The target is a TIGR01244 family phosphatase from Pseudomonadota. The site lies mostly near its N terminus and takes in one face of a helix, the neighbouring strands and several loops. The binder is a 122-residue nanobody, numbered sequentially along the chain rather than by an antibody scheme.

Target sequence: MKIVEVTSRVAVSEQVGLADVPAIAAAGFKVLINNRPDGEAPGQPTSAEFAAAAAENGLKYVYYPVNGMNFPGPDLPALAAAFDNAEGPVLAFCRSGTRSINLWLATRSAEDMPVALRRARSLGYDLSFIGQR

Starting nanobody: QVQLQESGGGLVQAGGSLRLSCAVSGSDAYILHMGWYRQAPGKQREFVASIILKEFTRYRDSVKGRFTISRDNAKNTVYLQMNSLKPEDTAVYYCNAILNLNLGRGGLQQYWGQGTQVTVSS

Predicted complex (target, then binder):
């Protein structure tokens, strides 16, 4: 799976496997954010399965599902806290990482937005979810 | 096969310094995490320091300010600079790495080195 460093404390990735959860915790990630709604693809692990695997490994799990119909989701302040107030690095995933990096951008302050946008653009992601190019 | 090779261990007087190295070979896979653990005789293996992604570092409290972890991504090598060594730092030091092998689901794999002895005499 593709894992991309966004900042020194935030990475985004493609769909994570349940078997990856122990290694994600062992690597030092403190929060796993799932931005992919359950049921998008055959064989996709459920949020409940990720929650159980994360709990077994001492990893905080956040389910914040979005698609084109509900972006940027119902509670941006809570999502910002999950990104910013973690005790260590945060990994957020969806199908390709695109929704996850757009959500991270949506949680940036106006002061931080110019730098955050330059970073996301340099990584080559489609930023249309937040209305950028 | 993926191999982790530690070097730089040895005997040193208290207050001295050592620099450990660990090179990862046998794969071009992205290295998500590199770190150091240690085990003294009769004790459980304990975390020392790690670097995740490119630059996020973590340290065991008892080594903060004395040990510095760094990595050279071009060489797939992690270093542990150990300064102000104490007799209680005496242990076998193990390198650990987590690689993304891009095998789809379950592509993250953890590897351990064979260990290098560090002995700090009083």
């Amino acid at each position: 799976m593709k894992i991309v460093e966004v900042t020194s404390r935030v990475a985004v990735s493609e769909q994570v496997g349940l078997a990856d959860v122990p290694a994600i915790a062992a690597a030092g990630f403190k929060v796993l954010i799932n931005n992919r709604p359950d049921g998008e693809a055959p064989g996709q692990p459920t949020s409940a399965e990720f929650a159980a695997a994360a709990a077994e490994n001492g990893l905080k799990y956040v389910y914040y599902p979005v698609n084109g119909m509900n972006f940027p989701g119902p509670d941006l302040p809570a999502l910002a806290a999950a990104f910013d107030n973690a005790e260590g690095p945060v990994l957020a995933f969806c199908r390709s990482g695109t929704r996850s990096i757009n959500l991270w951008l949506a949680t940036r302050s106006a002061e931080d937005m110019p730098v955050a946008l330059r970073r996301a653009r340099s990584l080559g992601y489609d930023l249309s979810f937040i209305g950028q190019r | 096969q993926v191999q982790l090779q530690e070097s730089g261990g040895g005997l040193v007087q208290a207050g001295g310094s050592l620099r450990l190295s660990c090179a990862v070979s046998g794969s071009d896979a992205y290295i998500l995490h590199m770190g150091w653990y240690r085990q003294a005789p009769g004790k459980q293996r304990e975390f020392v320091a790690s670097i995740i992604l490119k630059e996020f570092t973590r340290y065991r409290d008892s080594v903060k300010g004395r040990f510095t972890i760094s990595r050279d991504n071009a060489k797939n090598t992690v270093y542990l600079q150990m300064n102000s060594l104490k007799p209680e730092d005496t242990a076998v030091y193990y390198c650990n790495a987590i690689l993304n092998l891009n095998l789809g689901r379950g592509g993250l794999q953890q590897y351990w080195g064979q260990g290098t002895q560090v002995t700090v005499s009083s």

Every structure and binding outcome here comes from computation, not experiment. At the start, CDR1 rests on target A27 and F29, CDR2 spreads from those residues toward target E5, R9 and P89, and CDR3 covers target M1 and the helix from D20 onward. Each mutant is built from, and compared with, the best design so far, called the reference.

The first mutant swaps L to G at position 53 and N to A at position 100, and its predicted affinity falls below the reference. In CDR2, L53 lies against target E5 and F29, while N100 in CDR3 hydrogen bonds to the backbone of target M1. The swaps remove the groups making those contacts, and the mutant has no reliable pose. Either loss could be responsible.

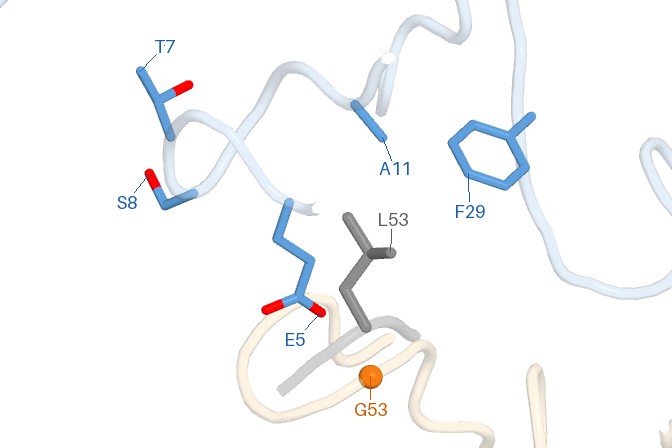
L to G at position 53 near target E5 and F29, with the old side chain gray, the new residue orange and the target blue. Dashes in these pictures mark polar contacts in a single prediction; some don't hold up in repeat predictions, and the text doesn't count them.

Following a swap of F to Y at position 56, the complex shows greatly improved predicted binding. Both rings sit against target R9, G88 and P89, and binder L108 gains a contact with target I24. A hydroxyl may suit this partly polar spot beside CDR2, though the contacts hardly explain so large a gain. Y56 goes into the reference.

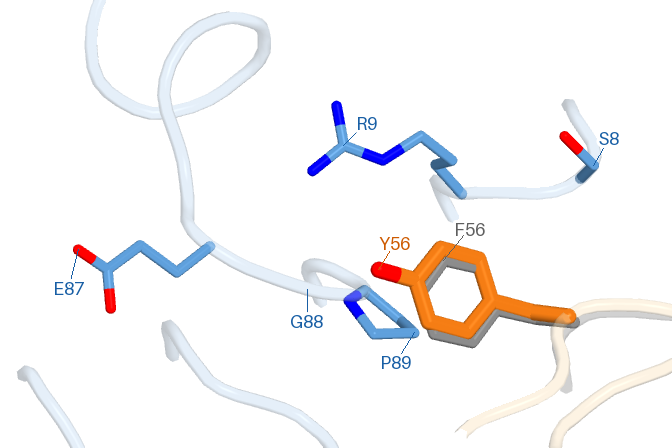
F to Y at position 56, beside target R9, G88 and P89.

The effect of I to D at position 52 is a large drop in modelled engagement. This CDR2 isoleucine covers target A27, G28, F29 and P89, a largely nonpolar patch. With aspartate the binder cannot be placed confidently, probably because a carboxylate would have to shed its water there without a compensating partner.

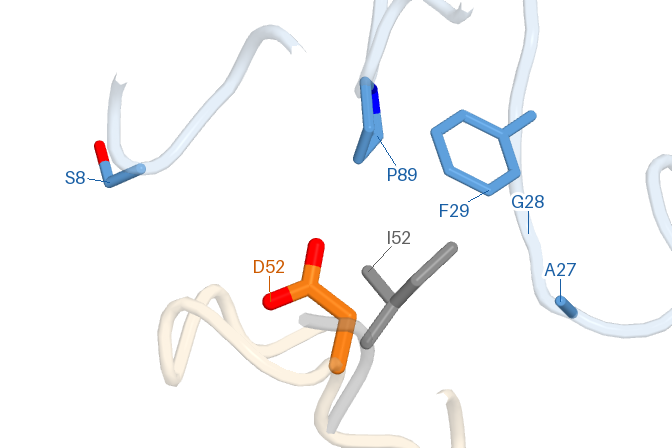
I to D at position 52, laid onto the earlier pose, with target A27, F29 and P89.

With Y to R at position 30 and I to L at position 52 in place, the target is predicted to be engaged better than by the reference. In CDR1, Y30 only grazes target E5, whereas R30 hydrogen bonds to the backbone of target I3. L52 covers the same patch as isoleucine, and binder Y56 loses its contact with target G88. The gain could come from the new hydrogen bond, the shape of leucine or both, and both swaps are kept.

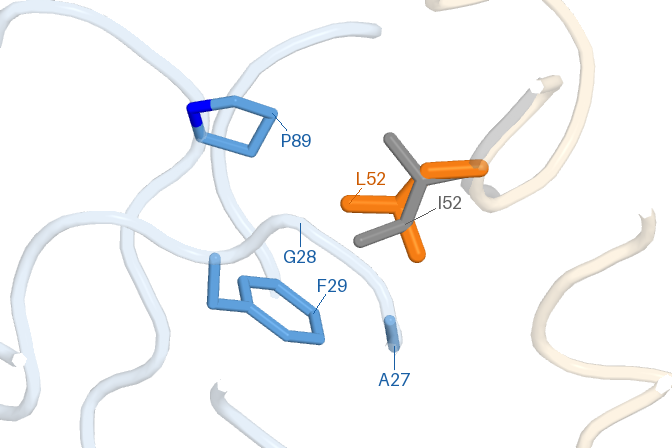
I to L at position 52, with target A27, G28, F29 and P89.

Carrying L to A at position 52 and G to Y at position 106, the binder is expected to attach far less firmly. No dependable pose emerges. Alanine is probably too short to cover the patch around target F29, and tyrosine may crowd the stretch of CDR3 where the G106 backbone hydrogen bonds to target D20. The two effects cannot be separated.

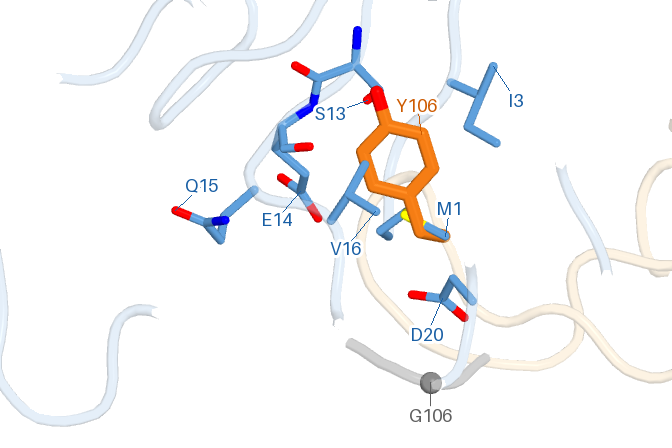
G to Y at position 106, overlaid on the earlier pose, with target Q15, V16 and D20.

For G to N at position 107 together with L to N at position 108, computed affinity is sharply diminished. In the reference, both residues make backbone hydrogen bonds to target D20, and L108 also nestles among target M1, D20, A23 and I24. The mutant's placement is uncertain, but asparagine is a poor substitute for a nonpolar side chain, and losing glycine may restrict the loop.

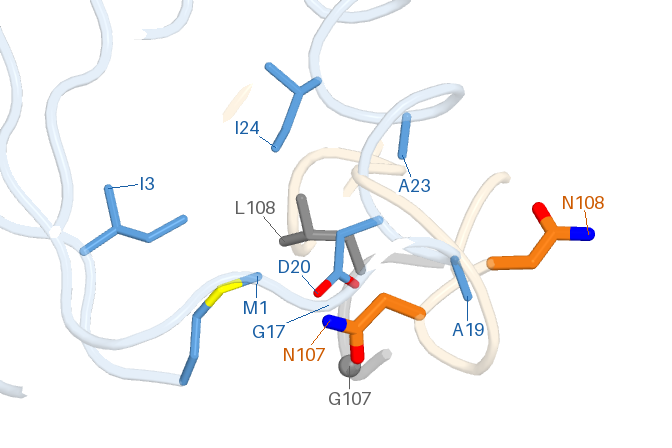
G to N at position 107 and L to N at position 108, set on the earlier pose near target M1, D20 and I24.

After three CDR3 swaps, I to L at position 98, N to D at position 100 and L to P at position 103, the complex shows badly impaired predicted binding. Beforehand, I98 rests on target A23, A26 and A27, N100 bonds to the backbone of target M1, and L103 just brushes that methionine. Without a trustworthy pose for the mutant, the altered branching, the new charge and the proline's constraint on the backbone all remain suspects.

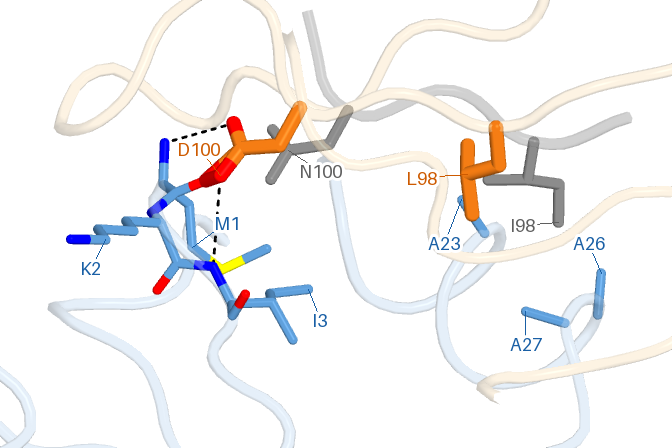
I to L at position 98 and N to D at position 100, with target M1, A23, A26 and A27.

Swapping L to M at position 53 and R to E at position 105 improves modelled engagement. M53 keeps leucine's contacts with target E5 and F29 but lets go of A11. E105 still lies along target Q15, V16 and G17, without arginine's hydrogen bond to the backbone of target G43. Binder L108 now reaches target I3, so CDR3 may settle more comfortably, but the contacts at the swapped positions do not explain the gain. Both swaps join the reference.

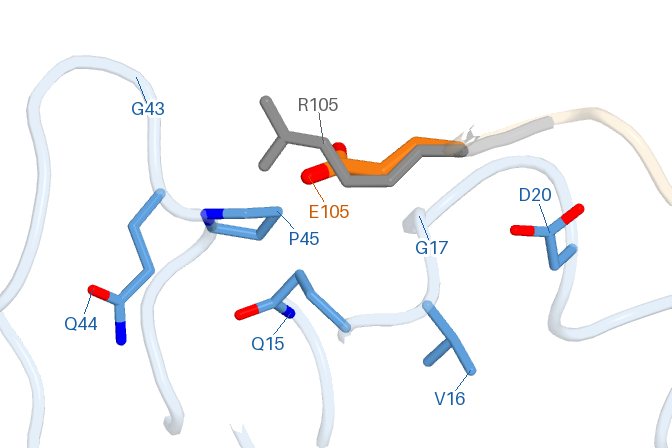
R to E at position 105, with target Q15, V16, G17 and G43.

With L to V at position 52, predicted engagement is worse than in the reference. Valine still touches target A27, F29 and P89 but no longer reaches G28. Binder M53 picks up target R9 and P89, and binder E55 picks up target S8, without making up the difference. Being nonpolar is apparently not enough here, and the side chain also needs length.

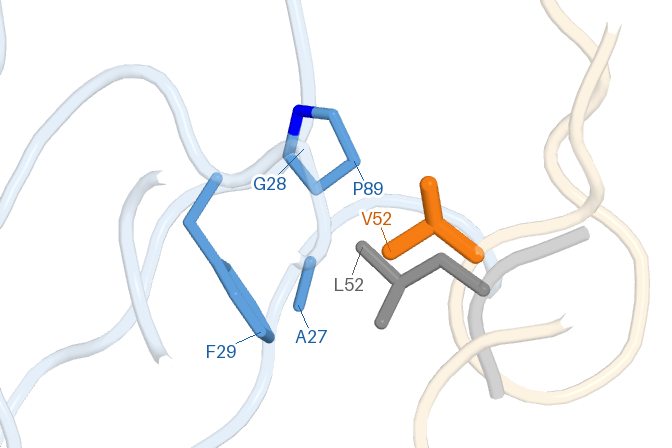
L to V at position 52, with target A27, G28, F29 and P89.

A binder carrying R to K at position 58 and G to R at position 106 is expected to hold much less firmly. Lysine leaves a positive charge near target K30, as arginine does. R106 loses glycine's backbone hydrogen bond to target D20 and scarcely meets that residue. Although binder L32 gains target I3, I98 comes away from target A23 and E105 from target Q15 and V16. That suggests a disturbed CDR3, though neither swap is tested alone.

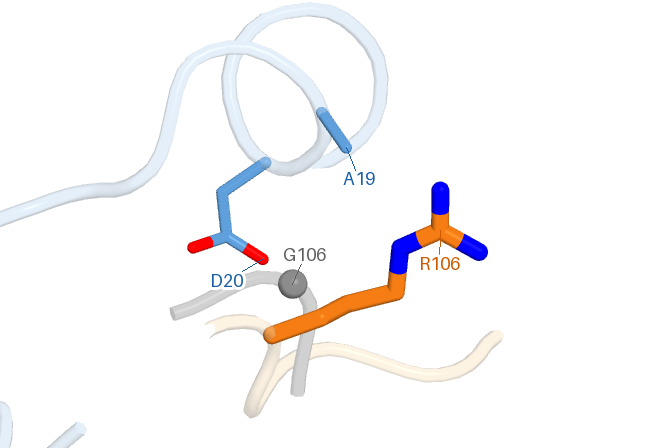
G to R at position 106, beside target A19 and D20.

The mutant with L to Y at position 32 and L to I at position 52 has much lower predicted affinity. Both leucines bear on target A27 and F29, and replacing them leaves no convincing pose. Isoleucine at 52 is compatible with a defined interface in earlier designs, so suspicion falls on the bulky tyrosine in CDR1, though this pair cannot prove it.

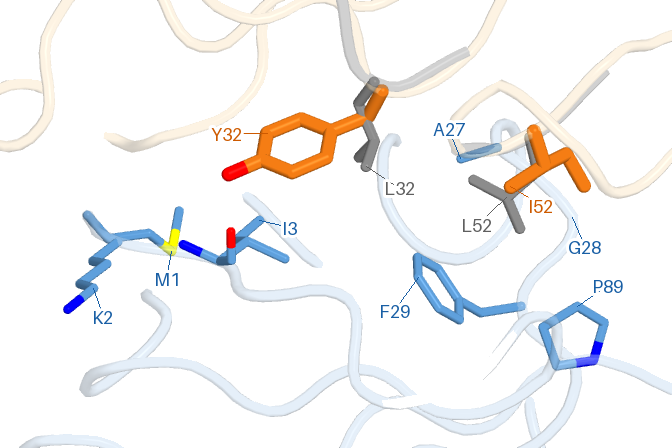
L to Y at position 32 and L to I at position 52, laid onto the earlier pose, with target I3, A27 and F29.

Following L to N at position 52 and N to D at position 102, computed binding is severely impaired, and the pose is unresolved. Position 52 now offers a polar amide to the nonpolar patch around target F29. In CDR3, N102 hydrogen bonds to the backbone of target M1, and if it acts as the donor, aspartate could not stand in. Either change might account for the fall.

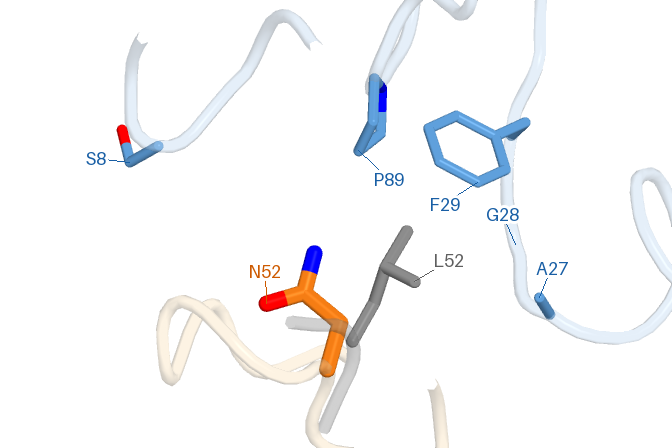
L to N at position 52, overlaid on the earlier pose, with target G28, F29 and P89.

The combined effect of H to A at position 33, I to V at position 98 and Q to E at position 110 is better predicted engagement. A33 stays against target A27 while giving up histidine's hydrogen bond to its backbone. V98 keeps target A23, A26 and A27, E110 skims target A26 as glutamine does, and binder L108 loses target A23. Smaller side chains may fit this alanine-rich face more easily, but the contacts give no clear explanation. All three swaps are carried forward.

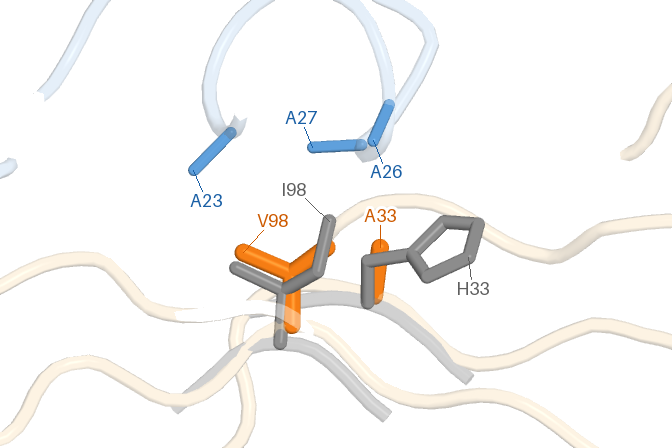
H to A at position 33 and I to V at position 98, with target A23, A26 and A27.

With R to K at position 30 and V to E at position 98 in place, modelled engagement is far worse. In this reference R30 has only a glancing contact with target I3, while V98 sits on the helix alanines. The mutant cannot be positioned reliably. A carboxylate against those methyl groups seems the likelier cause, although lysine may contribute.

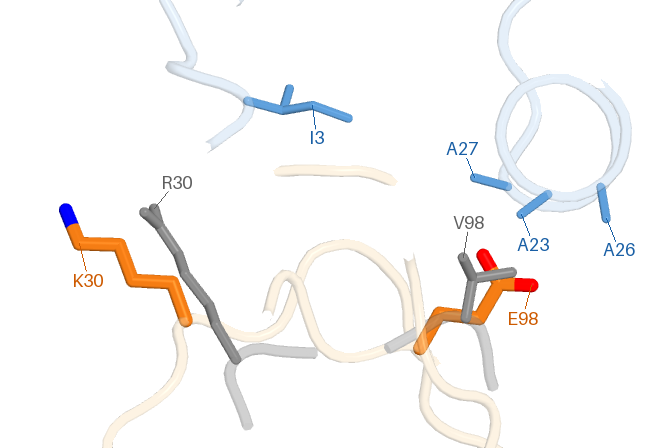
R to K at position 30 and V to E at position 98, set on the earlier pose, with target I3, A23, A26 and A27.

Carrying Y to F at position 56, G to S at position 106 and G to E at position 107, the binder is predicted to attach far less firmly. By now Y56 hydrogen bonds to target R9. Phenylalanine loses that bond while still touching target R9 and P89. S106 and E107 both hydrogen bond to target D20, yet the CDR3 contacts shift: target A23 passes from V98 to L108, and E105 leaves target G17. The earlier single swap at 56 implicates the missing hydroxyl, and replacing the glycines may add to the cost.

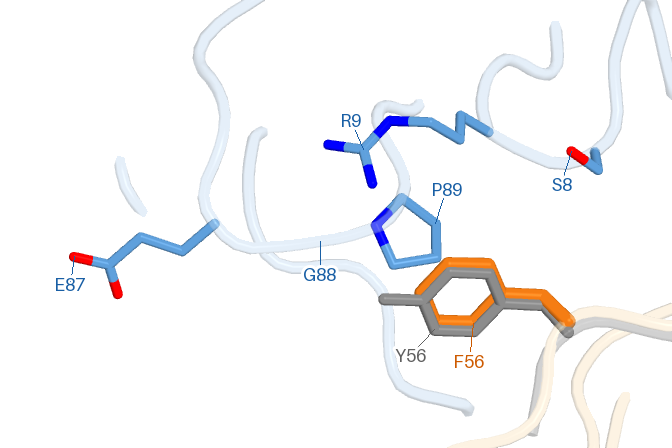
Y to F at position 56, with target R9 and P89.

For R to N at position 58, computed affinity is diminished relative to the reference. The swap removes a positive charge close to target K30, which might seem helpful, but asparagine makes no persistent contact with the target. The contacts do not reveal what arginine contributes.

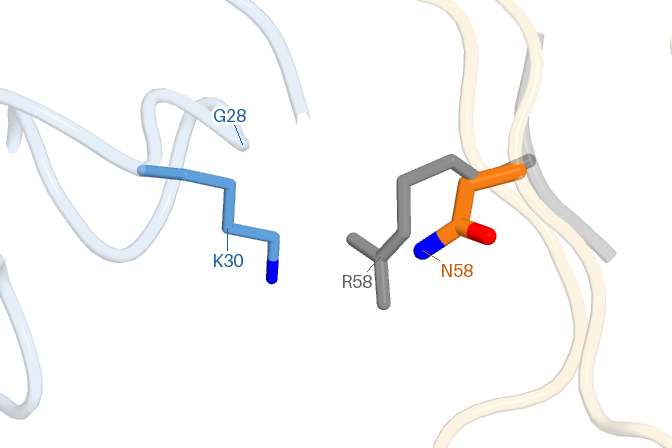
R to N at position 58, with target G28 and K30.

The best design overall is the thirteenth mutant, with a confidently modelled interface and far better predicted binding than the start. Its accumulated changes are R30, A33, L52, M53, Y56, V98, E105 and E110.

Final nanobody: QVQLQESGGGLVQAGGSLRLSCAVSGSDARILAMGWYRQAPGKQREFVASILMKEYTRYRDSVKGRFTISRDNAKNTVYLQMNSLKPEDTAVYYCNAVLNLNLGEGGLQEYWGQGTQVTVSS

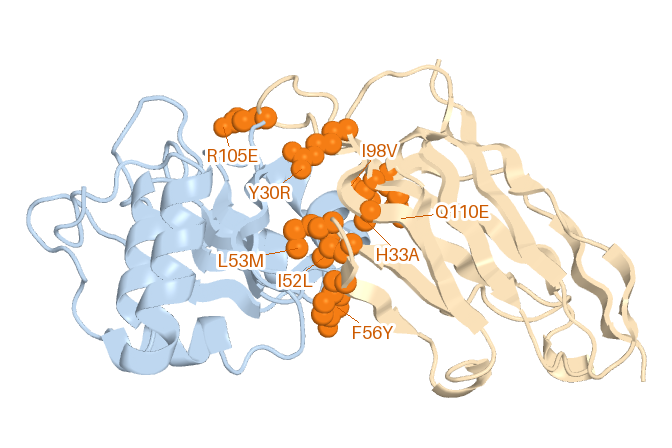
The whole final complex, with the target pale blue, the binder pale orange and side chains that differ from the start as orange spheres.

For this target, the predictions favor aliphatic side chains of the proper size over the helix and the adjoining patch. That means leucine at binder positions 32 and 52 around target A27 and F29, a compact residue such as valine at 98 on the helix alanines, and leucine at 108 against target M1, I3 and I24. Methionine at 53 and alanine at 33 fit alongside, though each arrives with other swaps. The clearest single preference is tyrosine at 56, whose ring meets target R9 and P89 and whose hydroxyl can bond to the arginine.

The favored designs also keep glycines at 106 and 107, where the CDR3 backbone bonds to target D20, along with hydrogen bonds from N100 to target M1 and from the K54 backbone to target E5. Binder R58 is worth retaining despite the nearby like charge. The predictions argue against shortening position 52 or making it polar and, on the less direct evidence of combined swaps, against polar residues at 98 or 108, a bulky ring at 32 and side chains on the glycine pair.